The site posed a mixed chemical problem: hydrophobic side chains and exposed strand backbone lay among charged and polar groups, and a binder had to cover the former without leaving the latter short of partners. The target was a response regulatory domain-containing protein from Alphaproteobacteria, possibly just one domain of it, and the binder was a helical miniprotein of 76 residues. All structures and binding effects here were a model's plausible guesses, computed rather than measured.

Target: MRDLIRSSYTSKVLHPVMPQTRKILVVEDNDFVRMQIVRYLIDAGYEVIEATDGSSAQEVLSSQVALIVLDVRMTPIDGFEFIKIVRGRDTRIPIILVTGDQNPDLLNEASKWNVSAVLMKPVHKDRLVKMVERAIGQTEKIR

Starting binder: SEEEERELLQKAYSLLIGEINDIEELLKEEKEILKEAKKTGDKKLYKKLKKVFKVNRKIVRKKQREAKKNEKKLLQ

Here is the predicted structure of the unmutated complex.
Amino acid sequence: MRDLIRSSYTSKVLHPVMPQTRKILVVEDNDFVRMQIVRYLIDAGYEVIEATDGSSAQEVLSSQVALIVLDVRMTPIDGFEFIKIVRGRDTRIPIILVTGDQNPDLLNEASKWNVSAVLMKPVHKDRLVKMVERAIGQTEKIR
Amino acid sequence: SEEEERELLQKAYSLLIGEINDIEELLKEEKEILKEAKKTGDKKLYKKLKKVFKVNRKIVRKKQREAKKNEKKLLQ
């Protein structure tokens, strides 16, 4: 019994699985902030798709996107309109919101949407990568 | 089928529990930063982070309510 369990559990029966695409969509209109976030995620081993607004983000959103990092004050479409579009497509893609200056109404609006967390700018590498890893890990368990 | 529905509900519950735990860890970290900001007199940082903390707390409380609702359905 012990040997059968160990044999069925061992890595010799597990072929190397092609890495699932772990693309992160970063939506941020400020070039410096976006470059910084992208660098953090690439350094952590993620492939990153960039967008500067909600319209371009919609065009590149695909089933390969495992998580969205989103600035809530984008123009011409604000971040909450983009969240509505994402959730209308019946996806549970984790969304991490980033924000610099807080309008209380905008922050209260964030609590109405199924988002993973809100992070204050400046975005710190360790906190961002930790939240991204945890959020993606949770959805991979549900697959 | 009824079994497929129960399996989906269990997966949704498990996801909620994991998300709750992740946000609770973030809240712990934010609380420590708030204490430090108050101690150093950085009123601008304190005020900004306090607003973010309140939003994250609302997010976790909403997920907790949803998890409790799912748990009740699983027990039926």

Each step made replacements in the reference, meaning the best binder so far, and was judged against it.

## Step 1: Positions 11 and 51

With Lys11Met and Lys51Leu, the binder's engagement with the target was predicted to be preserved. In the binder's first helix, Met11 lay against target Ile142 as the lysine had. In its second helix, Leu51 kept the contact with target Gln102 and added Leu107. This extra hydrophobic contact brought no evident benefit, and the starting design remained the reference.

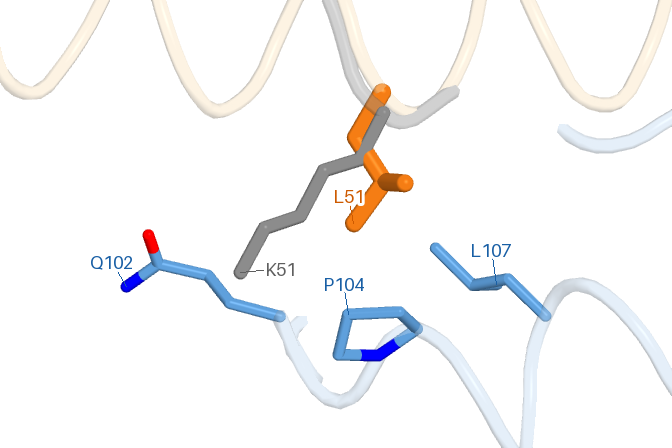
Lys51Leu near target Gln102, Pro104 and Leu107, with the old side chain gray, the new one orange and target residues blue. Only one of the repeated predictions is pictured each time, with dashes for its possible hydrogen bonds; the text goes by what most predictions agree on, which may be fewer bonds.

## Step 2: Position 56

With Asn56Met in place, predicted binding was far weaker. Asn56, in the second helix, had hydrogen-bonded to the backbone of target Val118, a strand residue. The variant could not be placed reliably on the target, plausibly because methionine cannot stand in for an amide as a backbone partner. Asn56 stayed.

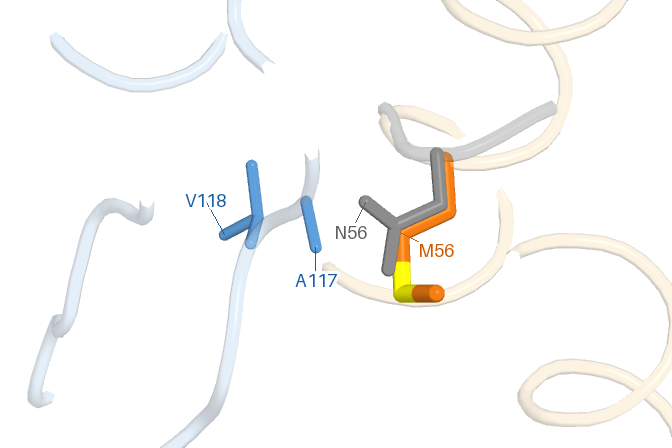
Asn56Met beside target Ala117 and Val118.

## Step 3: Positions 18 and 59

The modelled grip of the Gly18Gln and Ile59Ser variant loosened sharply. Gly18, in the first helix, had only grazed target Gln138, while Ile59, in the second, had rested on target Ser111 and Val115. No dependable complex emerged. Crowding at 18 or lost hydrophobic bulk at 59 could have been responsible, and neither replacement was kept.

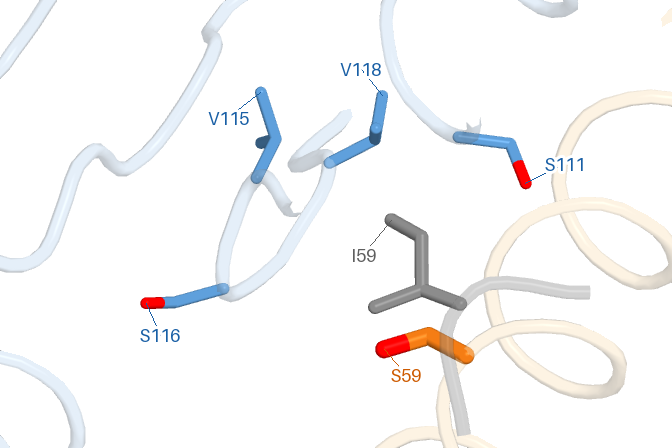
Ile59Ser near target Ser111, Val115, Ser116 and Val118.

## Step 4: Position 55

Calculations indicated that Val55Phe strongly disfavored complex formation. Val55, in the second helix, had nestled against target Leu107, whereas the phenylalanine variant found no convincing orientation. The ring was hydrophobic too, but perhaps fitted poorly where a compact side chain had sat. It was dropped.

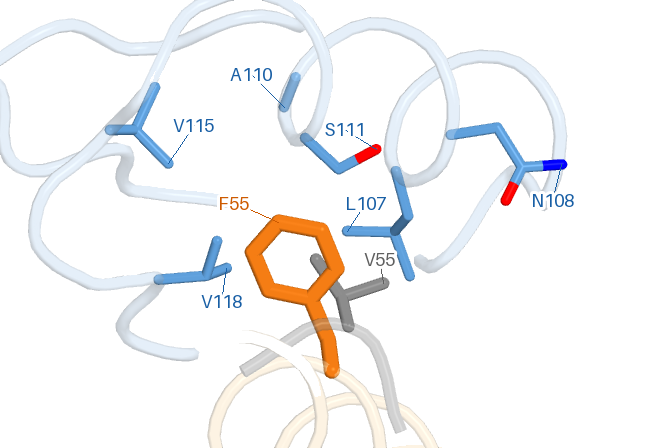
Val55Phe among target Leu107, Ala110, Ser111 and Val118.

## Step 5: Positions 11 and 22

Introduced together, Lys11Arg and Asp22Gln severely compromised the predicted affinity. In the first helix, Lys11 had touched target Ile142, and Asp22 had leaned on target Arg134 while hydrogen-bonding to Gln138. The variant's placement was uncertain. Removing a negative charge beside an arginine was a reasonable suspect, but Arg11 could not be cleared, and both were discarded.

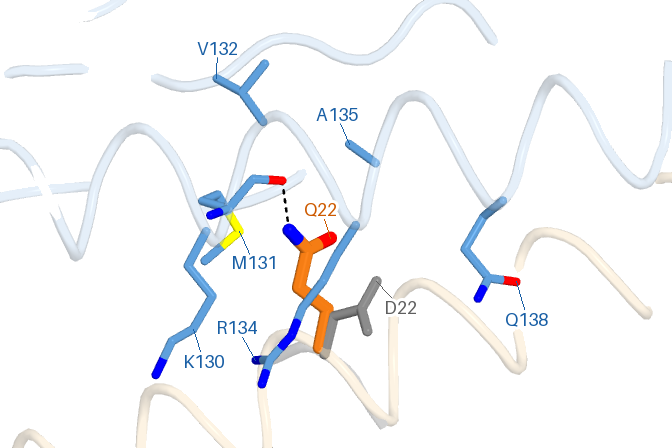
Asp22Gln near target Met131, Arg134, Ala135 and Gln138.

## Step 6: Position 58

The model's guess was that Lys58Asn weakened binding. Lys58, in the second helix, had lain along target Ser111, while the shorter asparagine touched Leu107 instead. Binder Lys62 picked up contact with Ser111 but lost its hydrogen bond to the backbone of target Lys112. That indirect loss may have explained the decline, and Lys58 was retained.

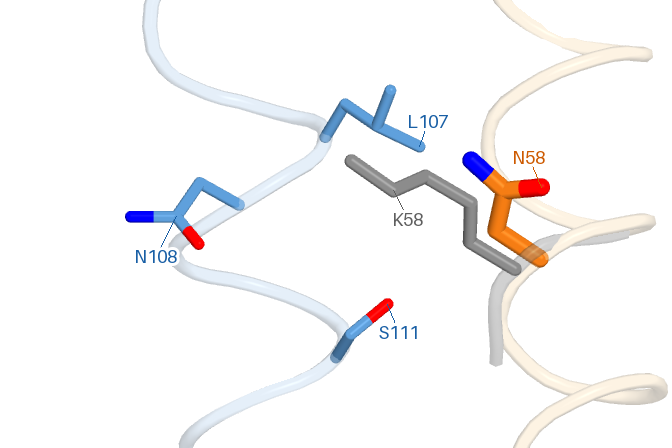
Lys58Asn near target Leu107, Asn108 and Ser111.

## Step 7: Position 55

If the binder took on Val55Asn, its engagement was expected to be badly impaired. Valine's contact with target Leu107 gave way to an unresolved binding arrangement. Asparagine is close to valine in size, so the likely problem was a polar amide facing a hydrocarbon that offered no hydrogen bonds. The reference stood.

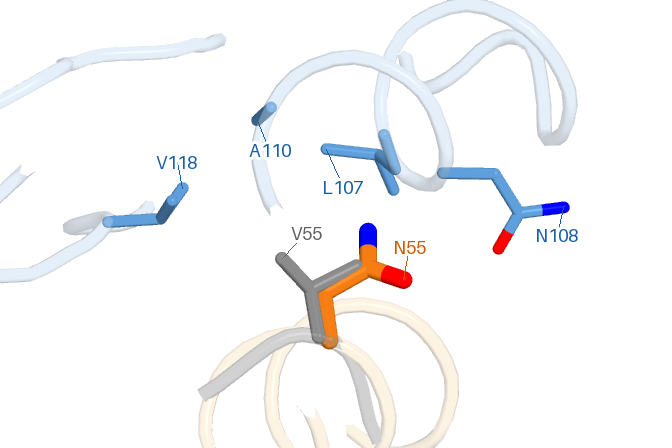
Val55Asn, laid onto the earlier design's pose, near target Leu107, Ala110 and Val118.

## Step 8: Position 55

With Val55Trp in place, computed binding was much weaker than for the reference. The model could not settle on a complex. As with phenylalanine, a large ring in place of valine beside target Leu107 may have held the surfaces apart, and it was rejected.

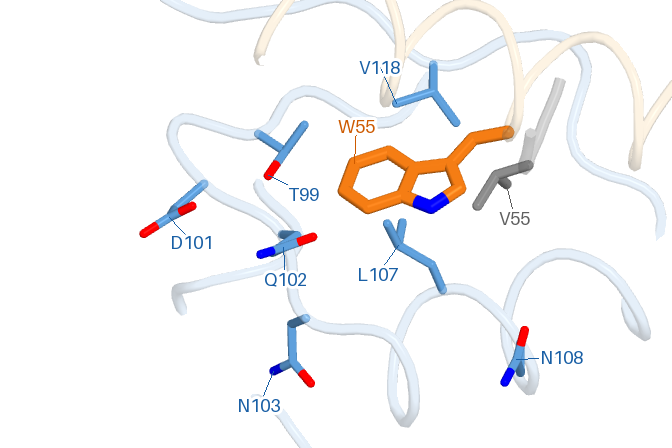
Val55Trp near target Gln102, Leu107, Asn108 and Val118.

## Step 9: Position 55

The predicted grip of the Val55Ser variant loosened greatly, again without a trustworthy placement. Serine was unlikely to crowd anything, but offered target Leu107 little hydrophobic surface. Together, these variants suggested that the position needed both modest size and nonpolar character, so Val55 stayed.

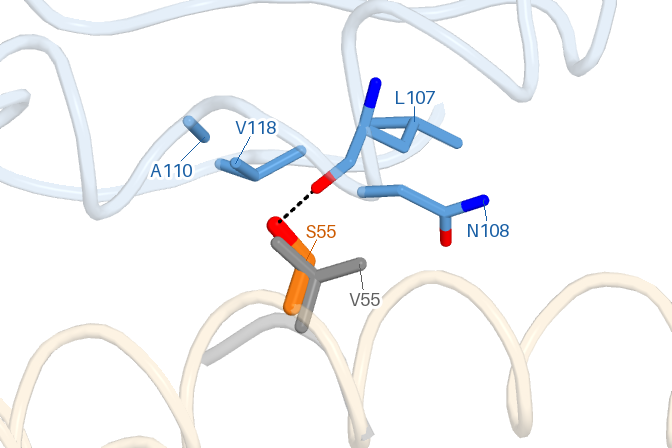
Val55Ser near target Leu107, Ala110 and Val118.

## Step 10: Position 19

According to the calculations, Glu19Tyr heavily disfavored complex formation. Glu19, in the first helix, had merely brushed target Arg92, Asn114 and Gln138, yet the variant had no credible docking position. Such light contacts did not explain the result, though lost charge or added bulk might have mattered. Glu19 was kept.

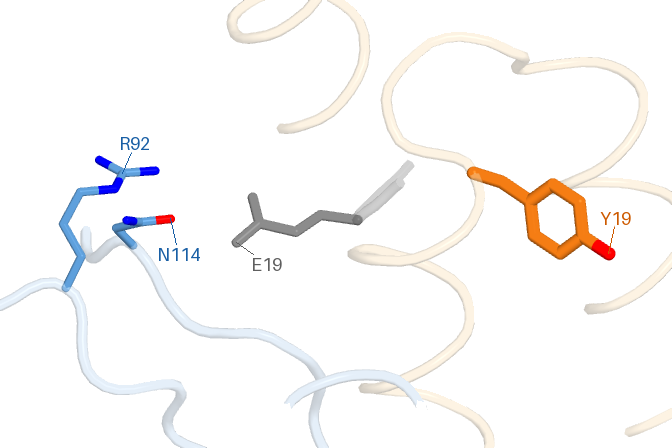
Glu19Tyr, laid onto the earlier design's pose, near target Arg92 and Asn114.

## Step 11: Position 52

Once introduced, Val52Gln gave a greatly reduced predicted affinity. Val52, in the second helix, had sat against target Gln102, Val118 and Met120, and without it no reliable complex formed in the model. A longer, polar side chain probably suited this largely hydrophobic patch poorly, and it was set aside.

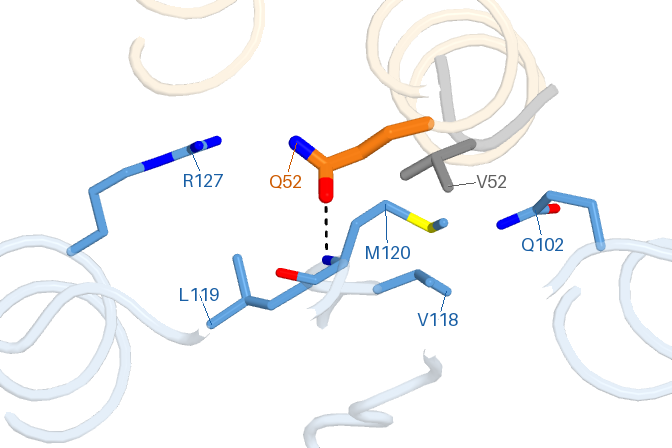
Val52Gln near target Gln102, Val118, Leu119 and Met120.

## Step 12: Positions 23 and 48

The forecast for Ile23Thr with Lys48Glu was weaker binding. In the first helix, Thr23 hardly reached target Ser116, which isoleucine had pressed against. In the second, Lys48 had skimmed target Gly100, Gln102 and Met120, whereas Glu48 put a negative charge near Asp101. Binder Leu45 gained contact with Met120, but repulsion, poorer packing or both apparently outweighed it. Neither replacement was adopted.

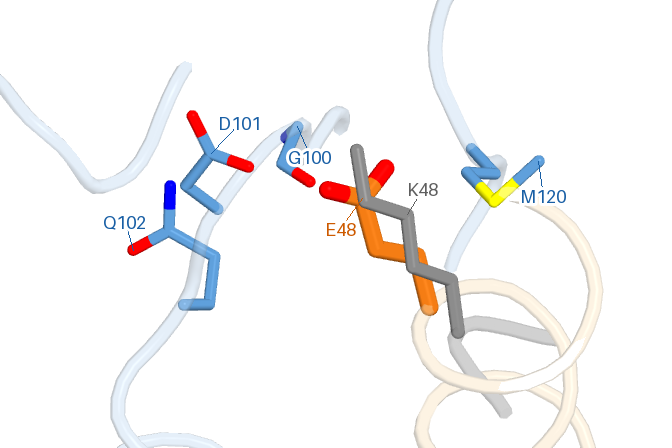
Lys48Glu near target Gly100, Asp101, Gln102 and Met120.

## Step 13: Positions 8 and 14

When the binder took on Leu8Glu and Ser14Thr, its predicted engagement was enhanced. Neither first-helix position touched the target consistently, before or after, although binder Leu26 gained contact with target Arg127. The contacts left the gain largely unexplained, and neither replacement could be credited alone. The pair entered the new reference.

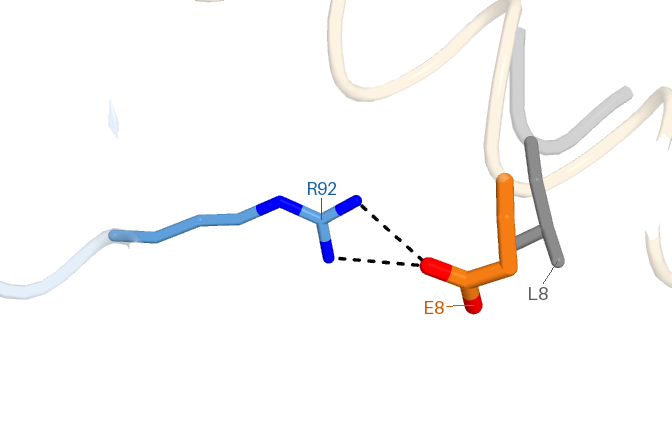
Leu8Glu with target Arg92.

## Step 14: Position 15

With Leu15Gln in place, modelled binding fell far below that of the new reference. Leu15, in the first helix, had rested against target Gln138, while glutamine made no lasting contact. Leucine's nonpolar surface seemed to help seat this stretch of helix, even against a polar neighbor, and it was retained.

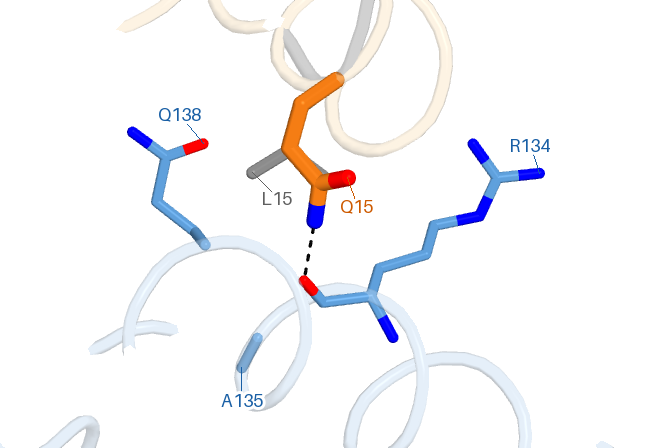
Leu15Gln, with the old binder laid onto the new pose, near target Arg134, Ala135 and Gln138.

## Step 15: Position 48

The computed grip of the Lys48Arg variant tightened. Lysine had lain against target Gln102, whereas arginine hydrogen-bonded to the backbone of target Gly100 and Lys121 and packed against Met120. The charge was unchanged, so the gain probably came from the guanidinium group's reach and broad hydrogen-bonding edge. Unlike glutamate, it also complemented the nearby Asp101. Arg48 joined the reference.

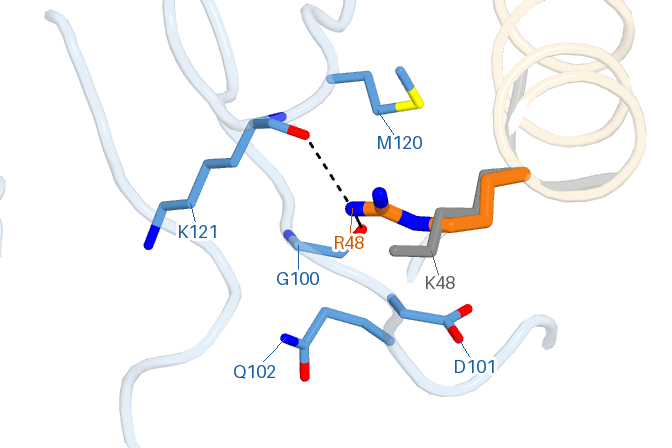
Lys48Arg near target Gly100, Asp101, Met120 and Lys121.

## Step 16: Position 33

Calculations indicated that Ile33Glu favored complex formation. Ile33, in the first helix, had scarcely met target Arg127, but glutamate formed a salt bridge with it. Binder Arg48 also gained a salt bridge to target Asp101. Better charge pairing was the likely explanation, and Glu33 was carried forward.

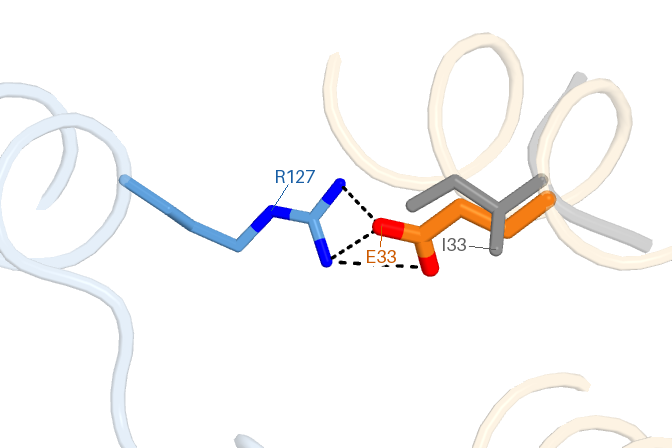
Ile33Glu beside target Arg127.

## The resulting design

The best design carried Leu8Glu, Ser14Thr, Ile33Glu and Lys48Arg, and was predicted to bind far better than the starting one. In its confidently modelled interface, Glu8 formed a salt bridge with target Arg92 and Thr14 touched target Ile142, although neither contact had been steady when those replacements arrived.

Final binder: SEEEEREELQKAYTLLIGEINDIEELLKEEKEELKEAKKTGDKKLYKRLKKVFKVNRKIVRKKQREAKKNEKKLLQ

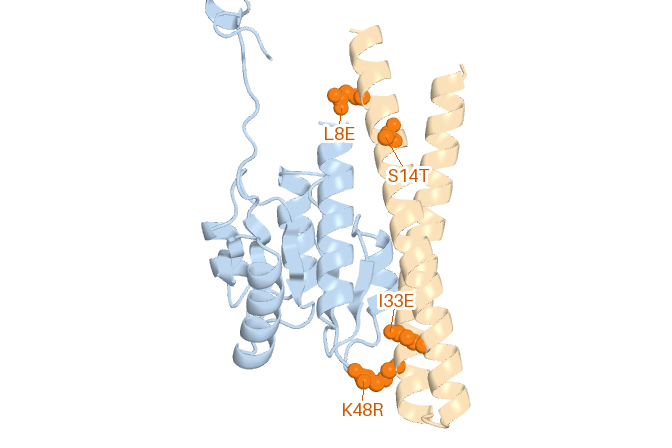
The final complex, with the target pale blue, the binder pale orange and side chains differing from the start as orange spheres.

## What this target wanted

The predictions favored a closely fitted nonpolar center: binder Val52 and Val55 against target Leu107, Val118 and Met120, with Asn56 satisfying the strand backbone. Leu15 appeared to anchor the first helix, and long Lys58 was preferred to asparagine beside target Ser111. Binder Gly18, Asp22, Ile23 and Ile59 also met the target, but were never tested singly.

Around that center, the predictions favored complementary charge, with arginine at binder position 48 for the Asp101 loop and glutamate at 33, alongside Glu29, for target Arg127. They argued against aromatic rings at 19 or 55, polar side chains at 15, 52 or 55, loss of the amide at 56 and, less certainly, an acid at 48.